# Mutating a nanobody against Methanopyrus archaemetzincin

A proline at the start of a helix marked the binding site on Methanopyrus archaemetzincin, its nonpolar ring flanked by an aspartate and a glutamate. The binder was a nanobody, numbered sequentially along its chain. All structures and outcomes here were computed, and none was measured.

Target sequence: MKLCLVAFDGRIPMLSSIVDRFEEHVSEYLGEVKVKKKRAKLPEHAYSKVRGQYLARALLDTLRGMKGEYDRVLGLTSEDLYAPGLNFVFGQARCPGREAVVSVARLLDPDPELYLERVVKELTHELGHTFGLGHCPDRNCVMSFSSSLLEVDRKSPNFCRRCTELLQRNLKRGG

Starting nanobody: QVQLQESGGGLVQAGGSLRLSCAASGNISSLYAVGWYRQAPGKEREFVAAILRNGDTSYADSVKGRFTISRDNAKNTVYLQMNSLKPEDTAVYYCASESRKYWGQGTQVTVSS

Predicted structure:
């Protein structure tokens, strides 16, 4: 499995640590995983001055243009994100699809372990969507919907048994 | 396996200084980060400071400018230099590593006014 992690800016704290922890974590589910780091430019036209936020889908569209043989392309940004009808989102993904994006803007904490845990949870959540997983009713599952940091902090970084089975089935669908 | 041992706590007057040490044993090369946490009686444990393997540091707002975390890799030891101590810094100080899986026994810091 080849993953590309794309930084949209140079202000993402502990980016190398995020990559290492995420690679280790998802390899438990995806088998051998190789993660390549790349950079992309934030889509200037997608910034809302009134909100102080970028439209999340525009970042997904930018990632669609990324060249290379990657099974998944995951963007990270320090900028805050929104989607139509929502005040903000922690991330967004094609479901199913190749691209996802996560903002660290609302995940920051002075405790580096709490920050890394939050970012890995949200990356794992959006990766699950790229494999066609929807939101899970199990509040401890990484696929549960989170609208606040409290909800992010309460859930596990792990897929529940049902979501793990769905993920494994979707990994095999190419046959 | 990693074992952590804190030392350097004690009684100090307000405005004084202490240096805490966290000596690690075992496979130190597997440690990603070492952090200091503290717990006052009847309160939840709170983050104080951390140092990552690459040398980056982070501090709780309540201690910025007064506390400095550092590391001596040759001795497998992390230090917390605490200056300008206040009575509200009184707590048991713990060091922890690896997603807060490994904890020391704690060292008492008491700041009298």
């Amino acid at each position: 499995m080849k993953l590309c992690l794309v930084a949209f800016d140079g202000r993402i704290p502990m980016l190398s640590s995020i990559v290492d922890r995420f690679e280790e974590h998802v390899s438990e589910y995806l088998g051998e995983v190789k993660v390549k780091k790349k950079r992309a430019k934030l889509p200037e036209h997608a910034y809302s001055k009134v909100r102080g936020q970028y439209l999340a889908r525009a970042l997904l569209d930018t990632l669609r243009g990324m060249k290379g043989e990657y099974d998944r392309v995951l963007g990270l940004t320090s900028e805050d994100l929104y989607a139509p009808g929502l005040n903000f989102v922690f991330g967004q993904a094609r479901c199913p699809g190749r691209e996802a994006v996560v903002s660290v803007a609302r995940l920051l904490d002075p405790d580096p372990e709490l920050y890394l845990e939050r970012v890995v949870k949200e990356l794992t959540h959006e990766l699950g969507h790229t494999f066609g997983l929807g939101h899970c009713p199990d509040r401890n599952c990484v696929m549960s919907f989170s609208s606040s940091l409290l909800e992010v902090d309460r859930k596990s970084p792990n897929f529940c048994r049902r979501c793990t089975e769905l993920l494994q089935r979707n990994l095999k669908r190419g046959g | 396996q990693v074992q952590l041992q804190e030392s350097g706590g004690g009684l100090v007057q307000a405005g004084g200084s202490l240096r805490l040490s966290c000596a690690a044993s075992g496979n130190i090369s597997s440690l990603y980060a070492v952090g200091w946490y503290r717990q006052a009686p009847g309160k939840e444990r709170e983050f104080v400071a951390a140092i990552l393997r690459n040398g980056d540091t982070s501090y709780a707002d309540s201690v910025k400018g007064r506390f400095t975390i550092s590391r001596d890799n040759a001795k497998n030891t992390v230090y917390l230099q605490m200056n300008s101590l206040k009575p509200e810094d009184t707590a048991v100080y713990y060091c922890a590593s690896e997603s807060r899986k490994y904890w020391g026994q704690g060292t008492q810091v008491t700041v009298s006014s």

In the starting model, the nanobody's framework residue Phe47 covered the target's Pro110, Asp111 and Pro112, while Tyr37 hydrogen-bonded to Asp111. From CDR2, Ala50 and Leu52 rested against Pro112, Leu52 also reached Met14, and Ser58 bonded to the Pro110 backbone. CDR1's Tyr32 lay against Leu116. In CDR3, Ser99 hydrogen-bonded to Arg21 and Glu113, and Arg100 formed salt bridges with Asp111 and Glu117.

Every mutation was in the nanobody, and each trial was compared with the parent, the best design up to that point.

## Trial 1: A50P and R100G

A50P with R100G gave a predicted loss, and the starting design remained the parent. Ala50 had touched the target's Pro112, and Arg100 had paired with Asp111 and Glu117, but the variant could not be placed reliably. Proline may have strained the backbone and glycine removed a charge, though neither was tested alone.

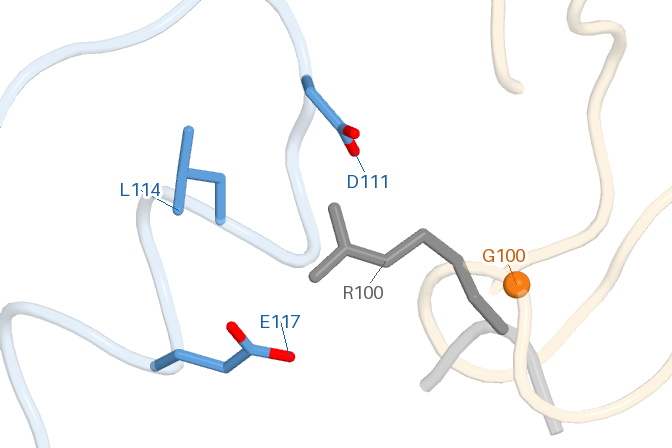
R100G laid onto the parent's pose near Asp111, Leu114 and Glu117, with the old side chain gray, the new residue orange and the target blue. In every panel, a dashed line is a polar contact in that particular model; the description keeps to bonds found in a majority of the models.

## Trial 2: E98S

E98S was predicted to be advantageous and was carried forward. In CDR3, Glu98 had made no consistent contact, and serine only grazed the target's Glu113. The benefit probably came from removing a negative charge near an acidic patch.

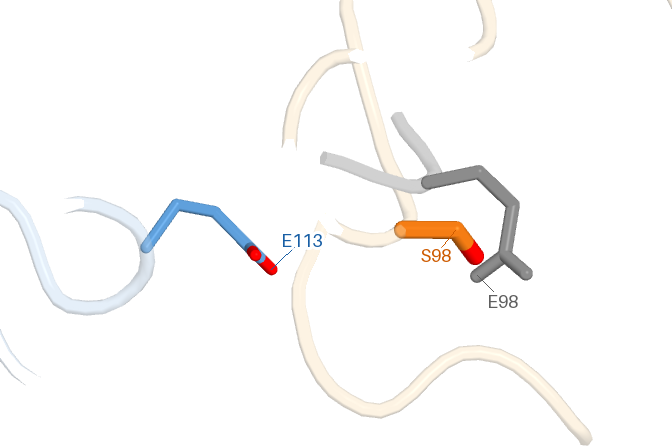
E98S beside the target's Glu113.

## Trial 3: Y32D and S99G

Y32D with S99G brought a large predicted gain, and both entered the parent. Tyr32 had by then only skimmed the target's Ser17 and Arg21, whereas aspartate sat against Ser17 and hydrogen-bonded to its side chain and backbone. Gly99 kept the backbone bond that Ser99 had made to Glu113, and Arg100 lost both salt bridges. The new bonds offered a plausible explanation, but the credit belonged to the pair.

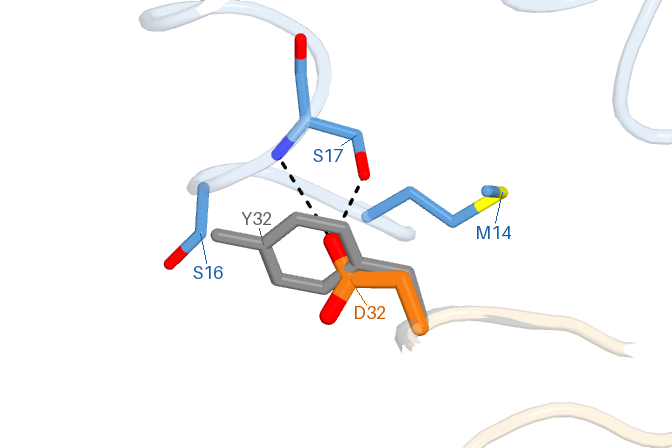
Y32D near Met14, Ser16 and Ser17, with the old binder laid onto the new pose.

## Trial 4: L52D

L52D was predicted to be severely damaging and was dropped. Leucine had nestled against the target's Met14, while aspartate found no stable partner. A short, charged side chain was presumably a poor match for the nonpolar surface of Met14 and Pro112.

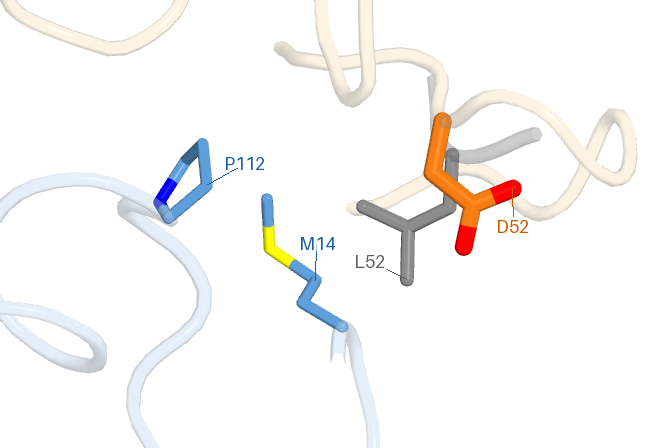
L52D with the target's Met14 and Pro112.

## Trial 5: R53W

A predicted loss followed R53W, so the parent stood. In CDR2, Arg53 had brushed the target's Ser16, and tryptophan brushed Met14 instead. Asp32 gained contact with Met14 while Leu52 lost it, suggesting that the bulky ring disturbed its neighbor's packing.

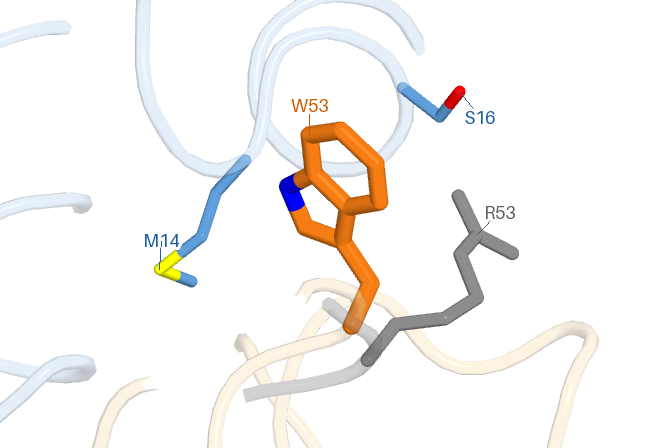
R53W near the target's Met14 and Ser16.

## Trial 6: D32G

D32G was predicted to be damaging and was not kept. Glycine gave up the aspartate's hydrogen bonds and packing at the target's Ser17, while Ala33 parted from Pro112 and Ser58 packed less against Pro110. Arg100 regained its salt bridges and Ser98 bonded to Glu113, apparently without compensating.

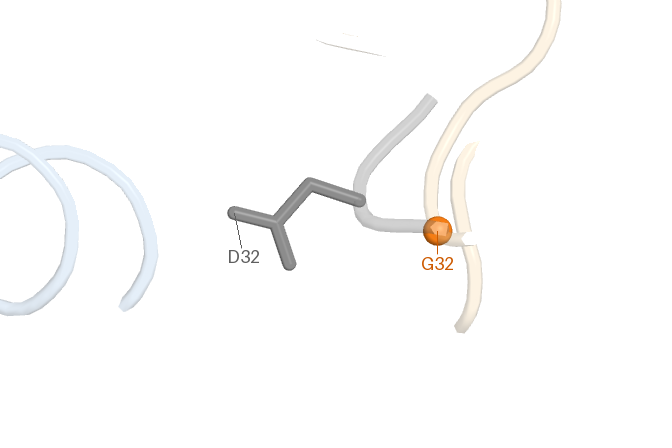
D32G with the old binder laid onto the new pose and no target residue close enough to draw.

## Trial 7: A50V and S58N

Together, A50V and S58N produced a large predicted loss, and both were discarded. Valine still met the target's Pro112, and asparagine stayed against Pro110 but lacked serine's bond to its backbone. The Ala33–Pro112 and Leu52–Met14 contacts and the Gly99–Glu113 bond also disappeared. New contacts from Asp32 to Met14, Tyr37 to Glu113 and Ser98 to Ser17 suggested a shifted fit, which either enlarged side chain could have caused.

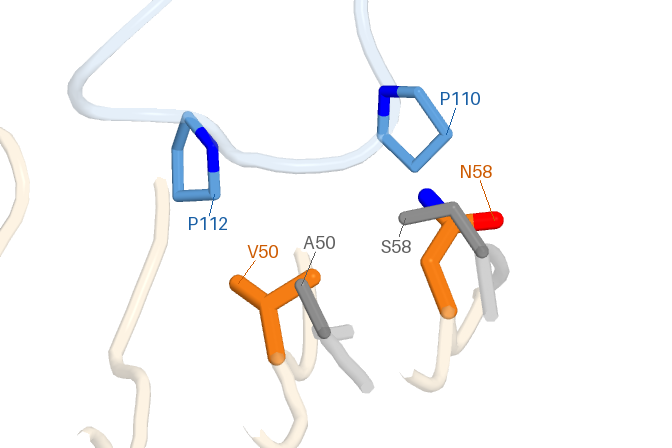
A50V and S58N beside the target's Pro110 and Pro112.

## Trial 8: L52I

L52I was predicted to be tolerated, leaving the parent unchanged. Isoleucine preserved leucine's contact with the target's Met14 and added Pro112, consistent with a need for nonpolar bulk. Salt bridges appeared from Asp32 to Arg21 and from Arg100 to Asp111 and Glu117, with no net benefit.

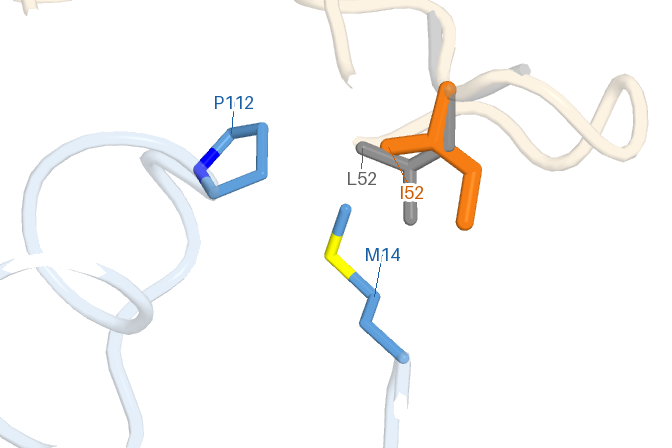
L52I near Met14 and Pro112, with the old binder laid onto the new pose.

## Trial 9: R53I

R53I made no appreciable predicted difference and was set aside. The faint contact with the target's Ser16 vanished, and Asp32 picked up Met14. Arginine's charge therefore seemed dispensable here.

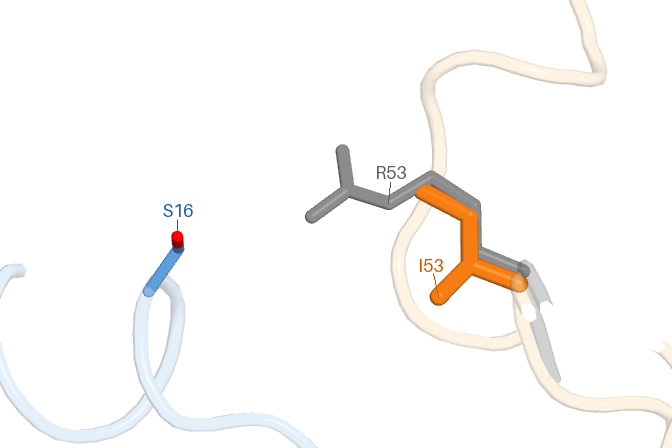
R53I near the target's Ser16.

## Trial 10: D32N

For D32N the result was a predicted loss, and aspartate stayed. Although similar in size, asparagine made only glancing contact with the target's Ser17 and neither hydrogen bond. A charged carboxylate, with two accepting oxygens, probably suited that serine better than a neutral amide.

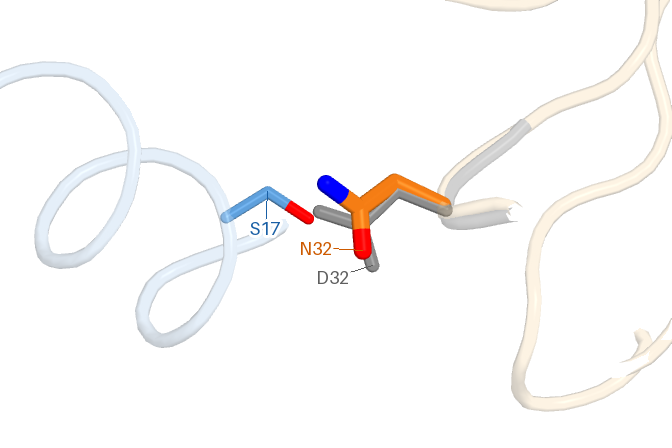
D32N beside Ser17, with the old binder laid onto the new pose.

## Trial 11: L52F

L52F was predicted to be tolerated but did not displace the parent. Phenylalanine extended leucine's contact with the target's Met14 to Pro112, and Asp32 also met Met14. Nonpolar character appeared to matter more than exact shape.

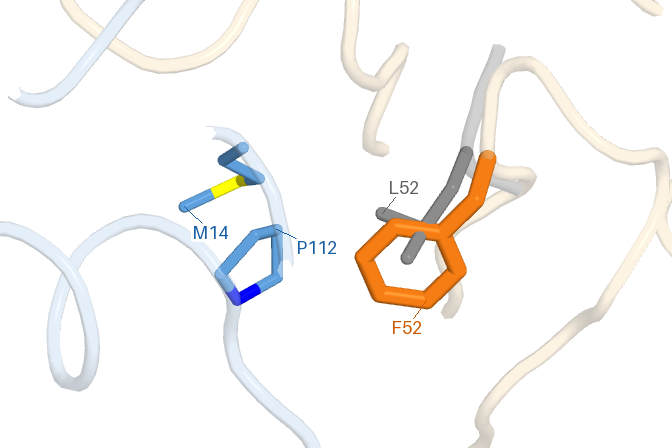
L52F against the target's Met14 and Pro112.

## Trial 12: D32V

With D32V came a predicted loss, and the parent was retained. Valine's side chain could not hydrogen-bond, and it traded the hold on the target's Ser17 for light touches there and on Met14, Arg21 and Leu116. As with glycine, Ala33 and Ser58 lost their proline packing while Arg100's salt bridges returned.

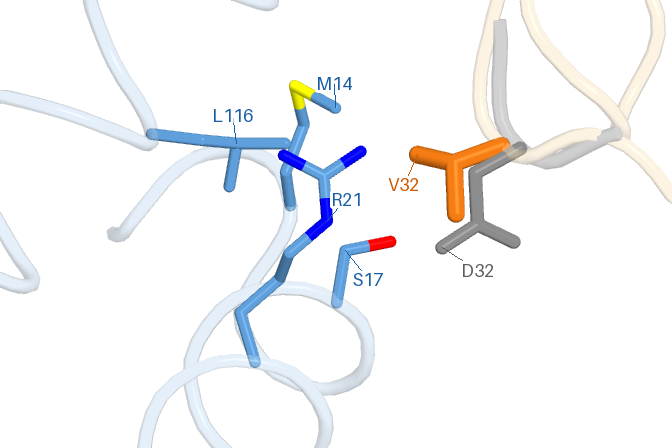
D32V among Met14, Ser17, Arg21 and Leu116, with the old binder laid onto the new pose.

## Trial 13: R53K

R53K was predicted to be neutral and was not adopted. Lysine kept the charge but lost the marginal contact with the target's Ser16, while Asp32 again reached Met14. Matching outcomes for lysine and isoleucine implied that position 53 contributed little directly.

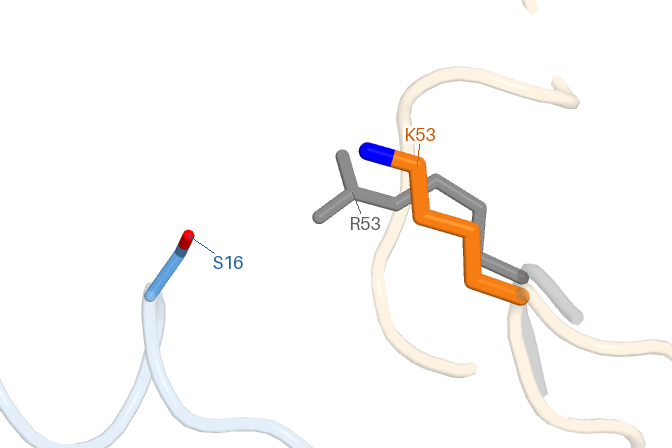
R53K near the target's Ser16.

## Trial 14: A33Y and S98E

A33Y with S98E left the prediction essentially level, so the parent stood. In CDR1, tyrosine kept alanine's contacts with the target's Met14 and Pro112, and added packing and a hydrogen bond at Glu113. Ser98 had grazed Met14, Ser17 and Glu113, whereas glutamate grazed Ser17, Arg21 and Glu113. Asp32 also gained Met14. The two mutations could have been individually neutral or could have cancelled out.

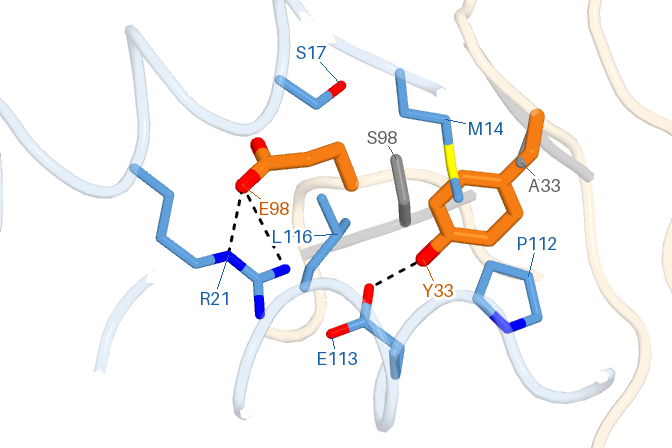
A33Y and S98E among the target's Met14, Ser17, Arg21, Pro112, Glu113 and Leu116.

## Trial 15: A33Y

A33Y alone yielded a predicted gain and joined the parent. Where alanine had reached only the target's Met14 and Pro112, the ring also covered Glu113 and hydrogen-bonded to it. Glu98 had therefore probably cancelled this benefit in the previous trial, perhaps by repelling Glu113.

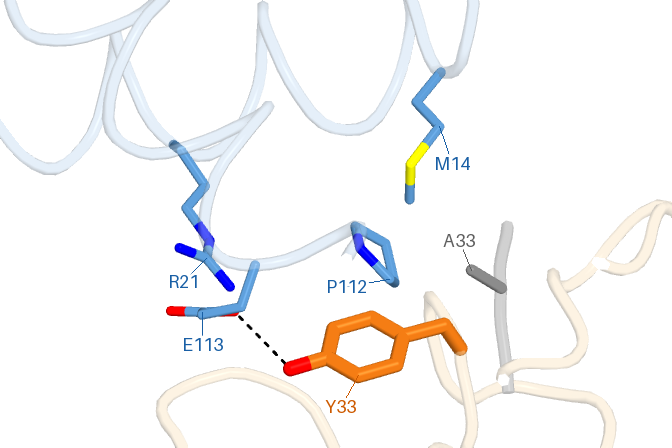
A33Y with the target's Met14, Arg21, Pro112 and Glu113.

## Trial 16: Y33H

Y33H was predicted to be tolerated, and tyrosine was retained. Histidine reproduced the contacts with the target's Met14, Pro112 and Glu113, including the hydrogen bond. Either ring, able to both pack and donate a bond, appeared to serve.

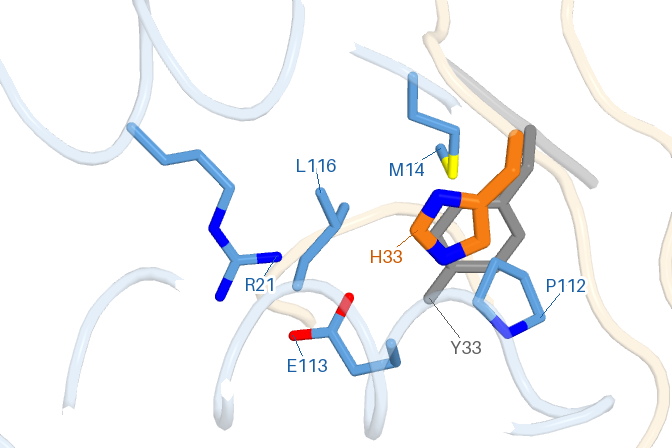
Y33H among the target's Met14, Arg21, Pro112, Glu113 and Leu116.

## The final design

The best design came from trial 15 and carried Y32D, A33Y, E98S and S99G. It showed a large predicted gain over the start, with a confidently modelled interface. Asp32 still lay against the target's Ser17, although its earlier hydrogen bonds were not evident in this model.

Final nanobody: QVQLQESGGGLVQAGGSLRLSCAASGNISSLDYVGWYRQAPGKEREFVAAILRNGDTSYADSVKGRFTISRDNAKNTVYLQMNSLKPEDTAVYYCASSGRKYWGQGTQVTVSS

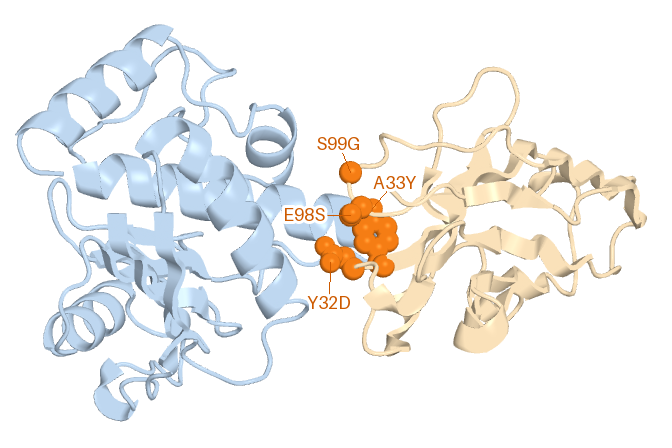
The final complex, with the target pale blue, the binder pale orange and the side chains that differ from the start as orange spheres.

## What this target wants from a binder

The predictions favored covering the target's Met14 and Pro112 with a nonpolar residue at binder position 52 (leucine, isoleucine or phenylalanine) and a tyrosine or histidine at 33 that also bonded to Glu113. Facing Ser17, position 32 did better with aspartate than with glycine, asparagine or valine. Near Glu113, serine was preferred at 98, and glycine sufficed at 99, where the backbone made the bond.

Tyr37 and Phe47, never varied, held the target's Pro110–Pro112 stretch in the final model alongside Ala50 and Ser58. Position 53 accepted arginine, lysine or isoleucine, and Arg100's salt bridges did not track with improvement. The predictions argued against aspartate at 52, glutamate at 98, tryptophan at 53, and the pairs A50P with R100G and A50V with S58N.